# Side-chain changes in a minibinder against a viral helicase domain

The target was the helicase ATP-binding domain of genome polyprotein 1 from Barley mild mosaic virus, and the starting design was a helical minibinder of 79 residues. All structures and binding effects were computed with a model, and none was measured.

Target sequence: SMAQEAKQWSQVVGHTGSGKSTRLPTAYANCLKGLAGRKKNVLVCEPTRAATVNVTSGISQNFGRLVYGRHEGWSNLGDKTIQVMTYGSALAAWKVDNKFLSQFDAVFLDESHLITTHALVFESICQEVTNVRKFYVSATPRDGKKCPEAVRRYEIKTV

Starting design: MTKEEIKEKLEEMIELFREQLEILKGKDSFYYIIAEIYLKSFIFLKEKLDNGEEIDLEFFDEQTQAGYDLYKEIREKFQ

Modelled complex:
Amino acid sequence: SMAQEAKQWSQVVGHTGSGKSTRLPTAYANCLKGLAGRKKNVLVCEPTRAATVNVTSGISQNFGRLVYGRHEGWSNLGDKTIQVMTYGSALAAWKVDNKFLSQFDAVFLDESHLITTHALVFESICQEVTNVRKFYVSATPRDGKKCPEAVRRYEIKTV
Amino acid sequence: MTKEEIKEKLEEMIELFREQLEILKGKDSFYYIIAEIYLKSFIFLKEKLDNGEEIDLEFFDEQTQAGYDLYKEIREKFQ
């Protein structure tokens, strides 16, 4: 149970248009800015290139400056405090550097339309990394039979 | 603002958000988690002041302003 607490999984379910993919990572990053201790970033993973671009723009507006965005055919020069990537590009980054995830305090895994192999593989990799809080973000509750048991058991654990 | 006034504001915000978390419990996970993030930031700032440490006043101002905006939003949706 102590090892499971270090994994710190949460499921965030919110209505479409609630700002769950933009406001939540921004709020988290702003709180990290004010906290003492280690300087770490926030990762937001999106299932599509279009979602990546849109969320990068939305977070940049909320955050007050351009944040880093990347997908398979595009990247910008944004501030890396918040990094918005497709699952595919995040997985590619991890393959190049197996310590890629160590730079983040939190990973937001947007799951509204998640059915790709890249997302499933990247989620599995995230489950093996300790010291990173993981948020599953979706418009609907995730199907338990298609989701790792550990993720379901830690949903809203701090409530 | 004096240090004492800042502490009083933080205590107000902490109490406000603890109340909001009770209202949100079992109702909406998005708003619960974002409110919890704000609550933790206010507790963090208060603990620094209680320990005699300096705090980032710009962050304090931004966080309390955003906190009140979130509180109003939650009240409108769930009250």

The binder met the target mainly through helix 2. At one end, binder S29, F30, Y32 and I33 lay against target strand and loop residues, including V12, V13, G19, K20, F135 and V159. Binder I34, I37, S41 and F44 continued along the target's helical surface from L24 to the loop residue L35. From helix 3, F59 touched target C31 and G34, and E73 paired with target R23.

Each trial was compared with the reference, meaning the best design up to that point. Changes always name binder residues.

## Trial 1: F30→G

Binder F30, in helix 2, rested on target V12, G19 and K20. Status of F30→G: predicted affinity diminished versus the reference.

The variant could not be placed on the target with confidence. Glycine has no side chain and favors helices poorly, so it probably cost both packing and local order.

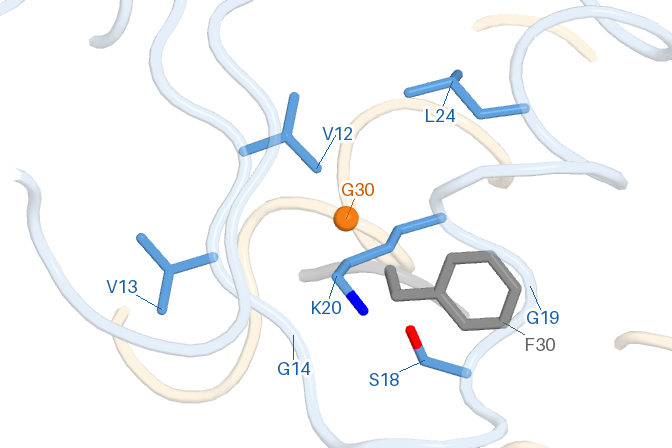
F30→G near target V12, G19 and K20, with the old side chain in gray, the new residue in orange and target residues in blue. Each close-up shows one of several predicted models, with close polar atoms joined by dashes; only those that persist from model to model count as bonds in the text.

## Trial 2: S29→F

Binder S29, in helix 2, made a hydrogen bond to the backbone of target V13. If S29→F were made, binding would probably be compromised.

No reliable pose emerged. Phenylalanine lacks the hydroxyl for that bond, and its ring may have been too large so near the target strand.

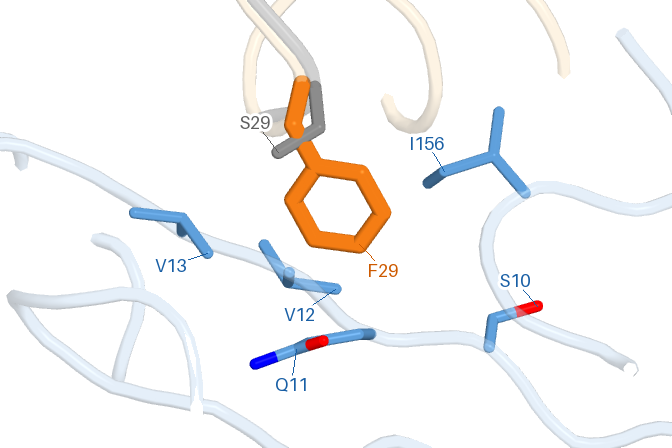
S29→F beside target Q11, V12 and V13, with the variant laid onto the earlier design's pose.

## Trial 3: I34→V

Binder I34 packed against L24 and A27 in the target helix. Consider I34→V, which tended to worsen predicted binding.

The binder's placement became uncertain. Valine is one carbon smaller and may have reached this nonpolar patch less well.

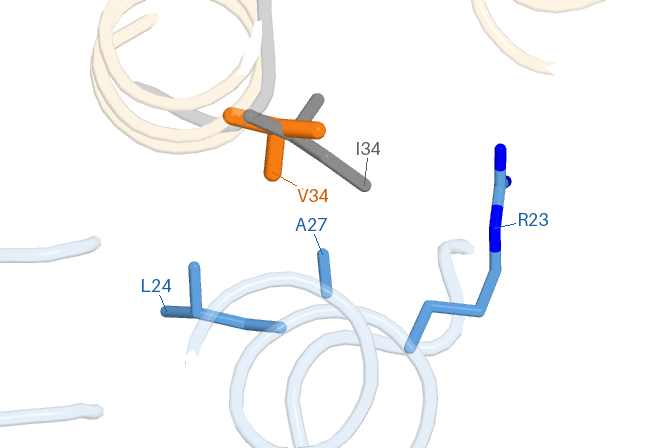
I34→V facing target R23, L24 and A27.

## Trial 4: K40→T/Q63→E

Binder K40, in helix 2, sat near the like charge of target R133, while Q63, in helix 3, grazed target C31. Status of the pair: predicted affinity retained from the reference.

T40 made no lasting contact, and E63 packed on C31. Removing a repulsion might have been expected to help, but the two effects could not be separated. Neither change was kept.

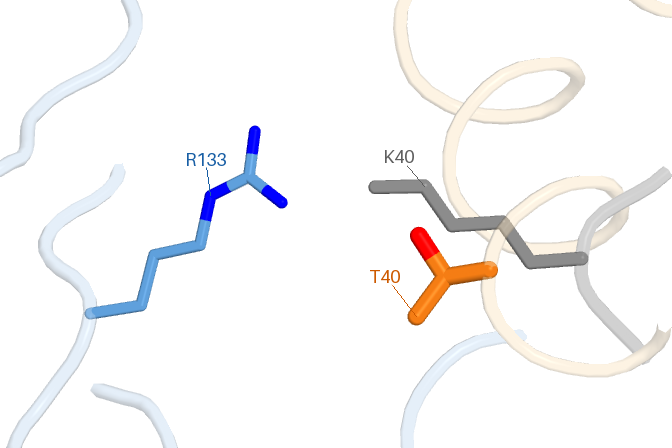
The K40→T change of this pair, near target R133.

## Trial 5: E73→W

Binder E73, in helix 3, formed a salt bridge with target R23. If E73→W were made, binding would be expected to suffer.

The model found no dependable arrangement for the complex. Replacing the carboxylate with a bulky neutral ring removed the arginine's charge partner, a likely cause.

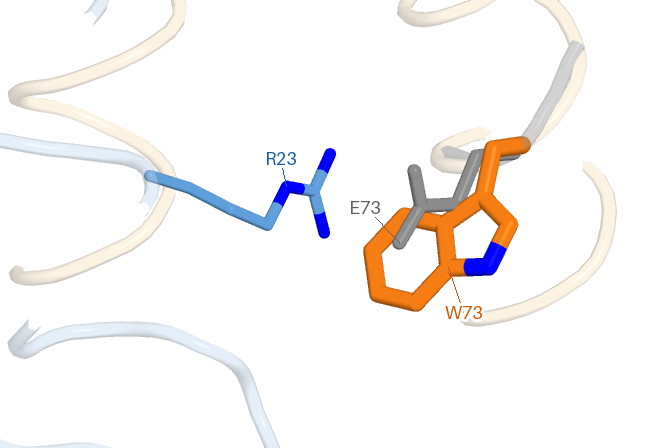
E73→W beside target R23, with the variant laid onto the earlier design's pose.

## Trial 6: K40→W

Binder K40 still lay close to the positive charge of target R133. Consider K40→W, which left modelled binding about where it was.

W40 packed on target E5 and R133, and the binder shifted. The new packing may have been offset by that movement, and the reference stayed.

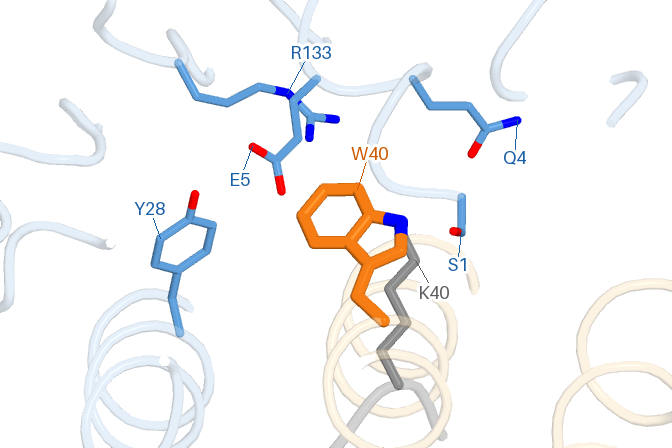
K40→W among target Q4, E5, Y28 and R133.

## Trial 7: F59→S

Binder F59, in helix 3, leaned on target C31 and G34. Status of F59→S: computed affinity essentially unchanged, so it was not adopted.

S59 touched target K33 and hydrogen-bonded to its backbone. Elsewhere, binder F30 gained contact with target L24, and binder Y38 with target A27. These gains plausibly made up for the missing ring.

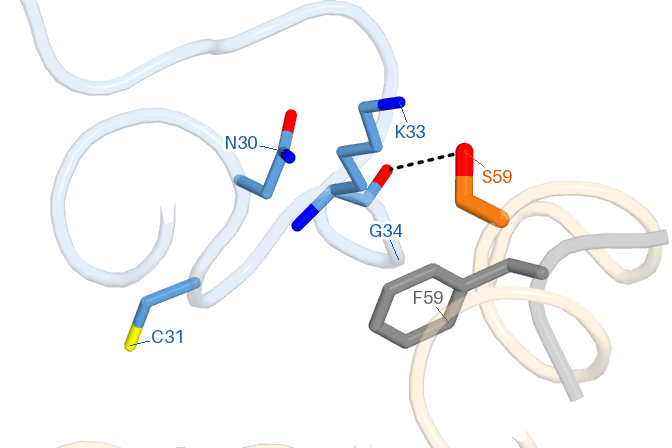
F59→S beside target C31, K33 and G34.

## Trial 8: E36→T

Binder E36, in helix 2, only brushed target R133. If E36→T were made, binding would probably be unaffected.

T36 had no persistent partner. The glutamate's marginal contact apparently contributed little in this design, and the change was set aside.

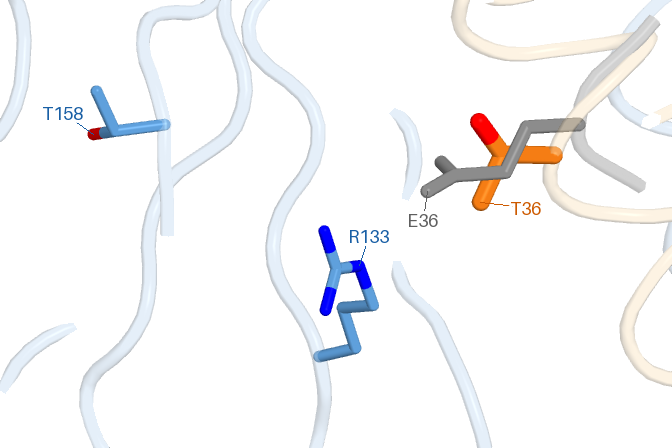
E36→T near target R133 and T158.

## Trial 9: I34→L

Binder I34 lay on target L24 and A27. Consider I34→L, which tended to improve predicted binding and gave a new reference.

L34 kept the L24 contact but not A27, and binder F30 now reached L24 too. Leucine is the same size as isoleucine but branches farther from the backbone, and it suits helices better than isoleucine or valine. Shape therefore seemed to matter more than added contact.

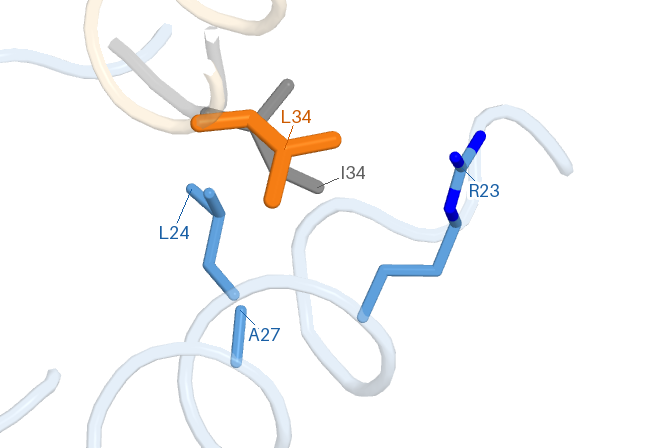
I34→L against target R23, L24 and A27.

## Trial 10: L34→E

The newly installed binder L34 packed on target L24. Status of L34→E: predicted affinity sharply diminished versus the reference.

There was no trustworthy pose. Burying a carboxylate against leucine costs it its hydration, and nearby target R23 apparently did not compensate.

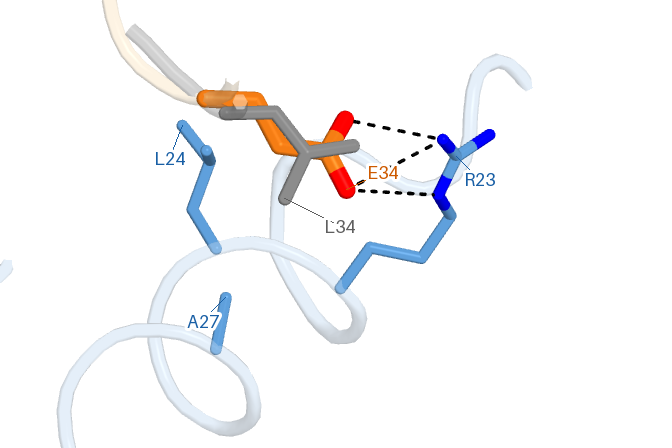
L34→E by target R23, L24 and A27.

## Trial 11: S29→Q

Binder S29 held its hydrogen bond to the backbone of target V13. If S29→Q were made, binding would probably be weakened.

Q29 merely skimmed target Q11, V12 and V13, and the bond was gone. Together with phenylalanine, this suggested that the site needed a short hydrogen-bonding side chain, and that polarity alone was insufficient.

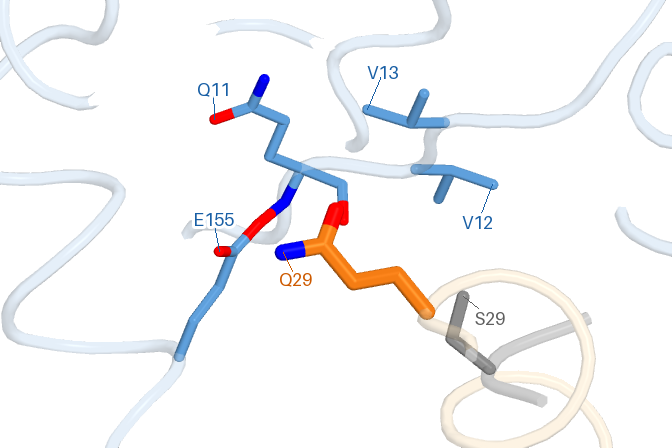
S29→Q alongside target Q11, V12, V13 and E155.

## Trial 12: G26→Y

Binder G26, in the loop before helix 2, had no regular contact with the target. Consider G26→Y, which tended to leave predicted binding alone.

Y26 found no partner either, so its added bulk presumably had nothing to contribute. Glycine stayed.

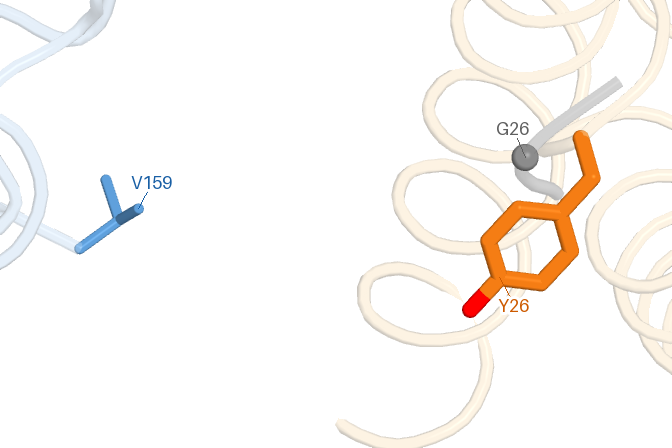
G26→Y near target V159.

## Trial 13: I33→Y

In the reference, binder I33 in helix 2 packed on target F135. Status of I33→Y: predicted affinity improved, and the change was carried forward.

Y33 spread across target S10, V12, L24, F135 and V159, while binder I37 gained contact with L24. The larger ring may have better covered this mostly nonpolar surface where strands met helix.

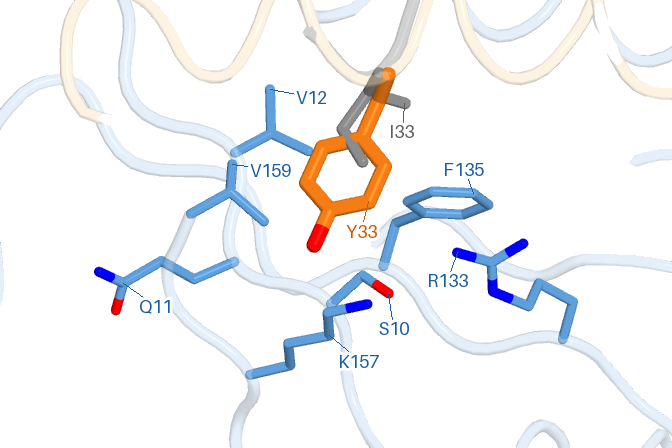
I33→Y among target S10, V12, F135 and V159.

## Trial 14: Y32→H

Binder Y32, in helix 2, rested against target V159. If Y32→H were made, binding would likely be impaired.

H32 kept no stable contact. The smaller, more polar ring was probably a poorer cover for valine.

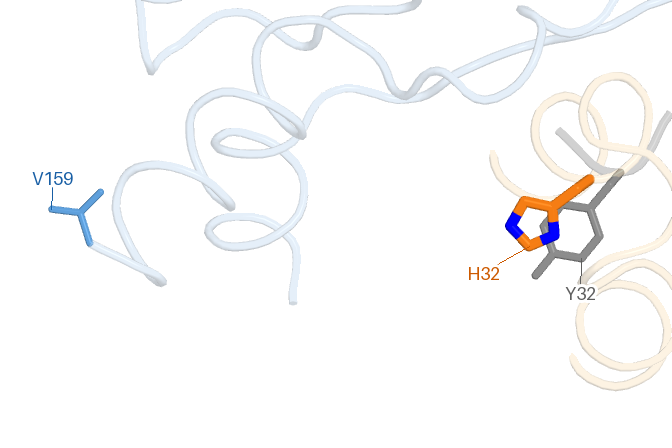
Y32→H next to target V159.

## Trial 15: F30→L/K40→T

Binder F30 now packed on target G19, K20 and R23. Binder K40 formed a salt bridge with target E5 but remained near R133. Consider the two changes together, which greatly improved predicted binding and were both kept.

L30 nestled against target V12, S18, G19, K20 and L24, while T40 gave up both charge interactions. Binder F59 gained contact with target G34, and binder I37 lost L24.

Leucine may have fitted beside the target loop better than a flat ring, while supplying packing that glycine could not. K40→T had also appeared in the neutral pair of trial 4, but neither change was tested alone, so the gain belonged to the combination.

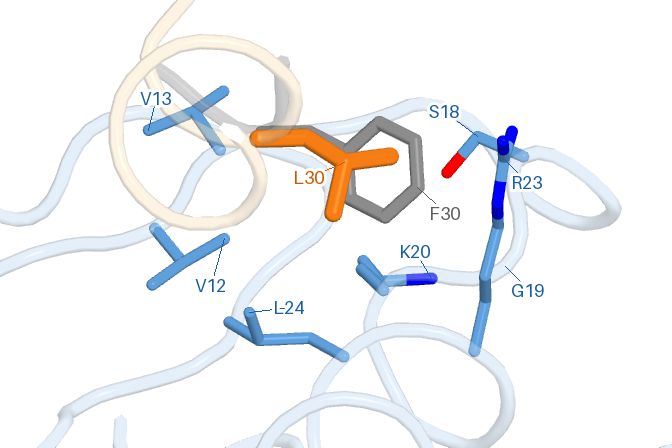
The F30→L change of this pair, among target V12, S18, G19, K20 and L24.

## Trial 16: Y33→N

Binder Y33 hydrogen-bonded to target S10 and packed on S10, V12, L24, F135 and V159. Status of Y33→N: computed affinity roughly retained, with tyrosine staying in the reference.

N33 touched that surface only lightly, and the pose moved. Binder Y32, Y38 and F59 lost contact with target V159, C31 and K33, respectively. The contacts did not explain the outcome. Tyrosine had outperformed isoleucine earlier, but a large ring was evidently not required here.

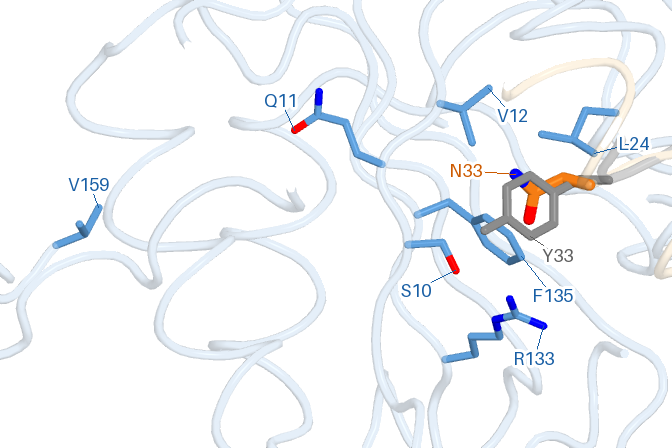
Y33→N near target S10, V12, L24, F135 and V159.

## Trial 17: S41→L

Binder S41, in helix 2, by now made only glancing contact with target C31. If S41→L were made, binding would probably be improved, and this variant became the reference.

L41 packed on target C31, G34 and L35. Binder F59 lost C31, and binder E62 lost a salt bridge with target K33. Covering the nonpolar end of the target helix apparently outweighed those losses.

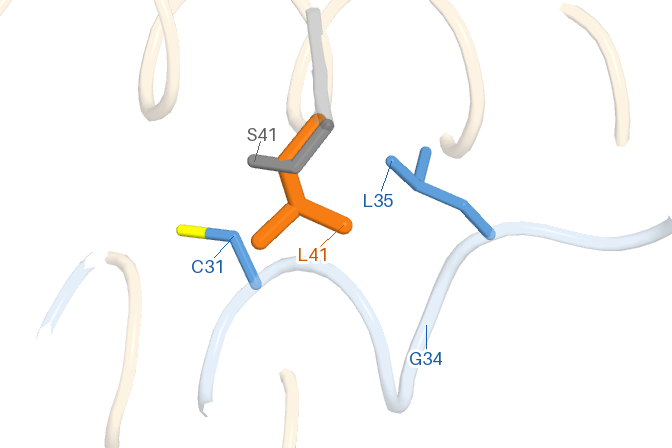
S41→L against target C31, G34 and L35.

## Trial 18: E8→A

Binder E8, in helix 1, did not engage the target. Consider E8→A, which made little difference to predicted binding and was not kept.

A8 made no contact either, as expected of a position away from the interface.

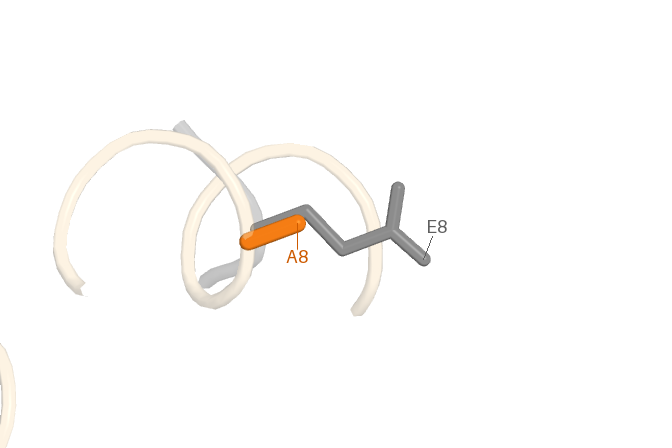
E8→A, with no target residue close enough to be drawn.

## Trial 19: L57→E

Binder L57, in helix 3, had no sustained contact with the target. Status of L57→E: predicted affinity about level with the reference, which stayed in place.

E57 was likewise out of contact. Unlike at position 34, the new charge probably escaped burial against the target.

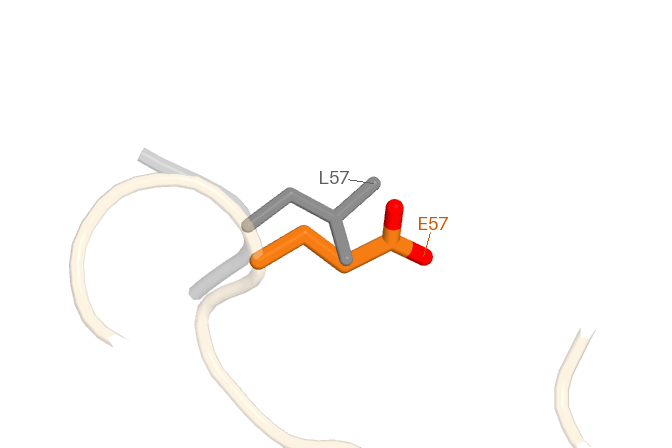
L57→E, with no target residue near enough to appear.

## The resulting design

The best design came from trial 17 and carried F30→L/I33→Y/I34→L/K40→T/S41→L. Its predicted binding was far better than that of the start, and its interface was modelled with confidence.

Final design: MTKEEIKEKLEEMIELFREQLEILKGKDSLYYYLAEIYLTLFIFLKEKLDNGEEIDLEFFDEQTQAGYDLYKEIREKFQ

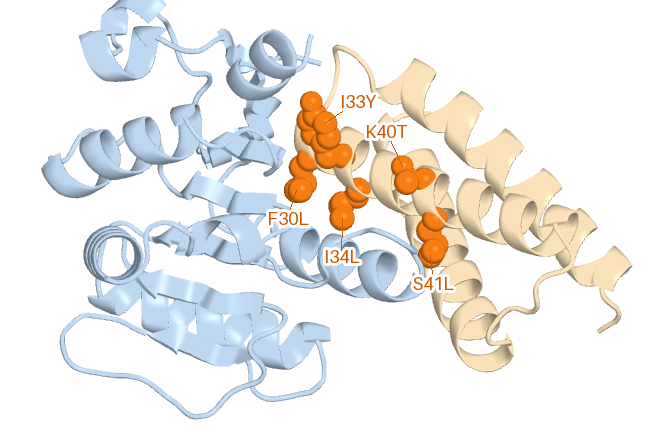
The whole final complex, with the target in pale blue, the binder in pale orange and side chains that differ from the start as orange spheres.

## What this target wants from a binder

The predictions favored a largely nonpolar face on binder helix 2. Leucine suited position 34, against target R23 and L24, and position 41, against target C31, G34 and L35. Leucine at 30 fitted between target V12 and L24 and the S18–K20 loop, though its support came jointly with T40. Tyrosine was preferred at 32, over target V159, and at 33, near target F135, although asparagine was tolerated at 33. Binder I37, Y38 and F44 extended this face but were never varied.

The predictions also favored keeping two polar anchors: a short hydroxyl at binder 29 for the backbone of target V13, and an acid at binder 73 for target R23. Binder positions 8, 26, 36, 40, 57 and 59 tolerated the single changes tried there.

The changes to avoid, by these predictions, were larger side chains at 29, glycine at 30, histidine at 32, tryptophan at 73, and valine or, above all, glutamate at 34.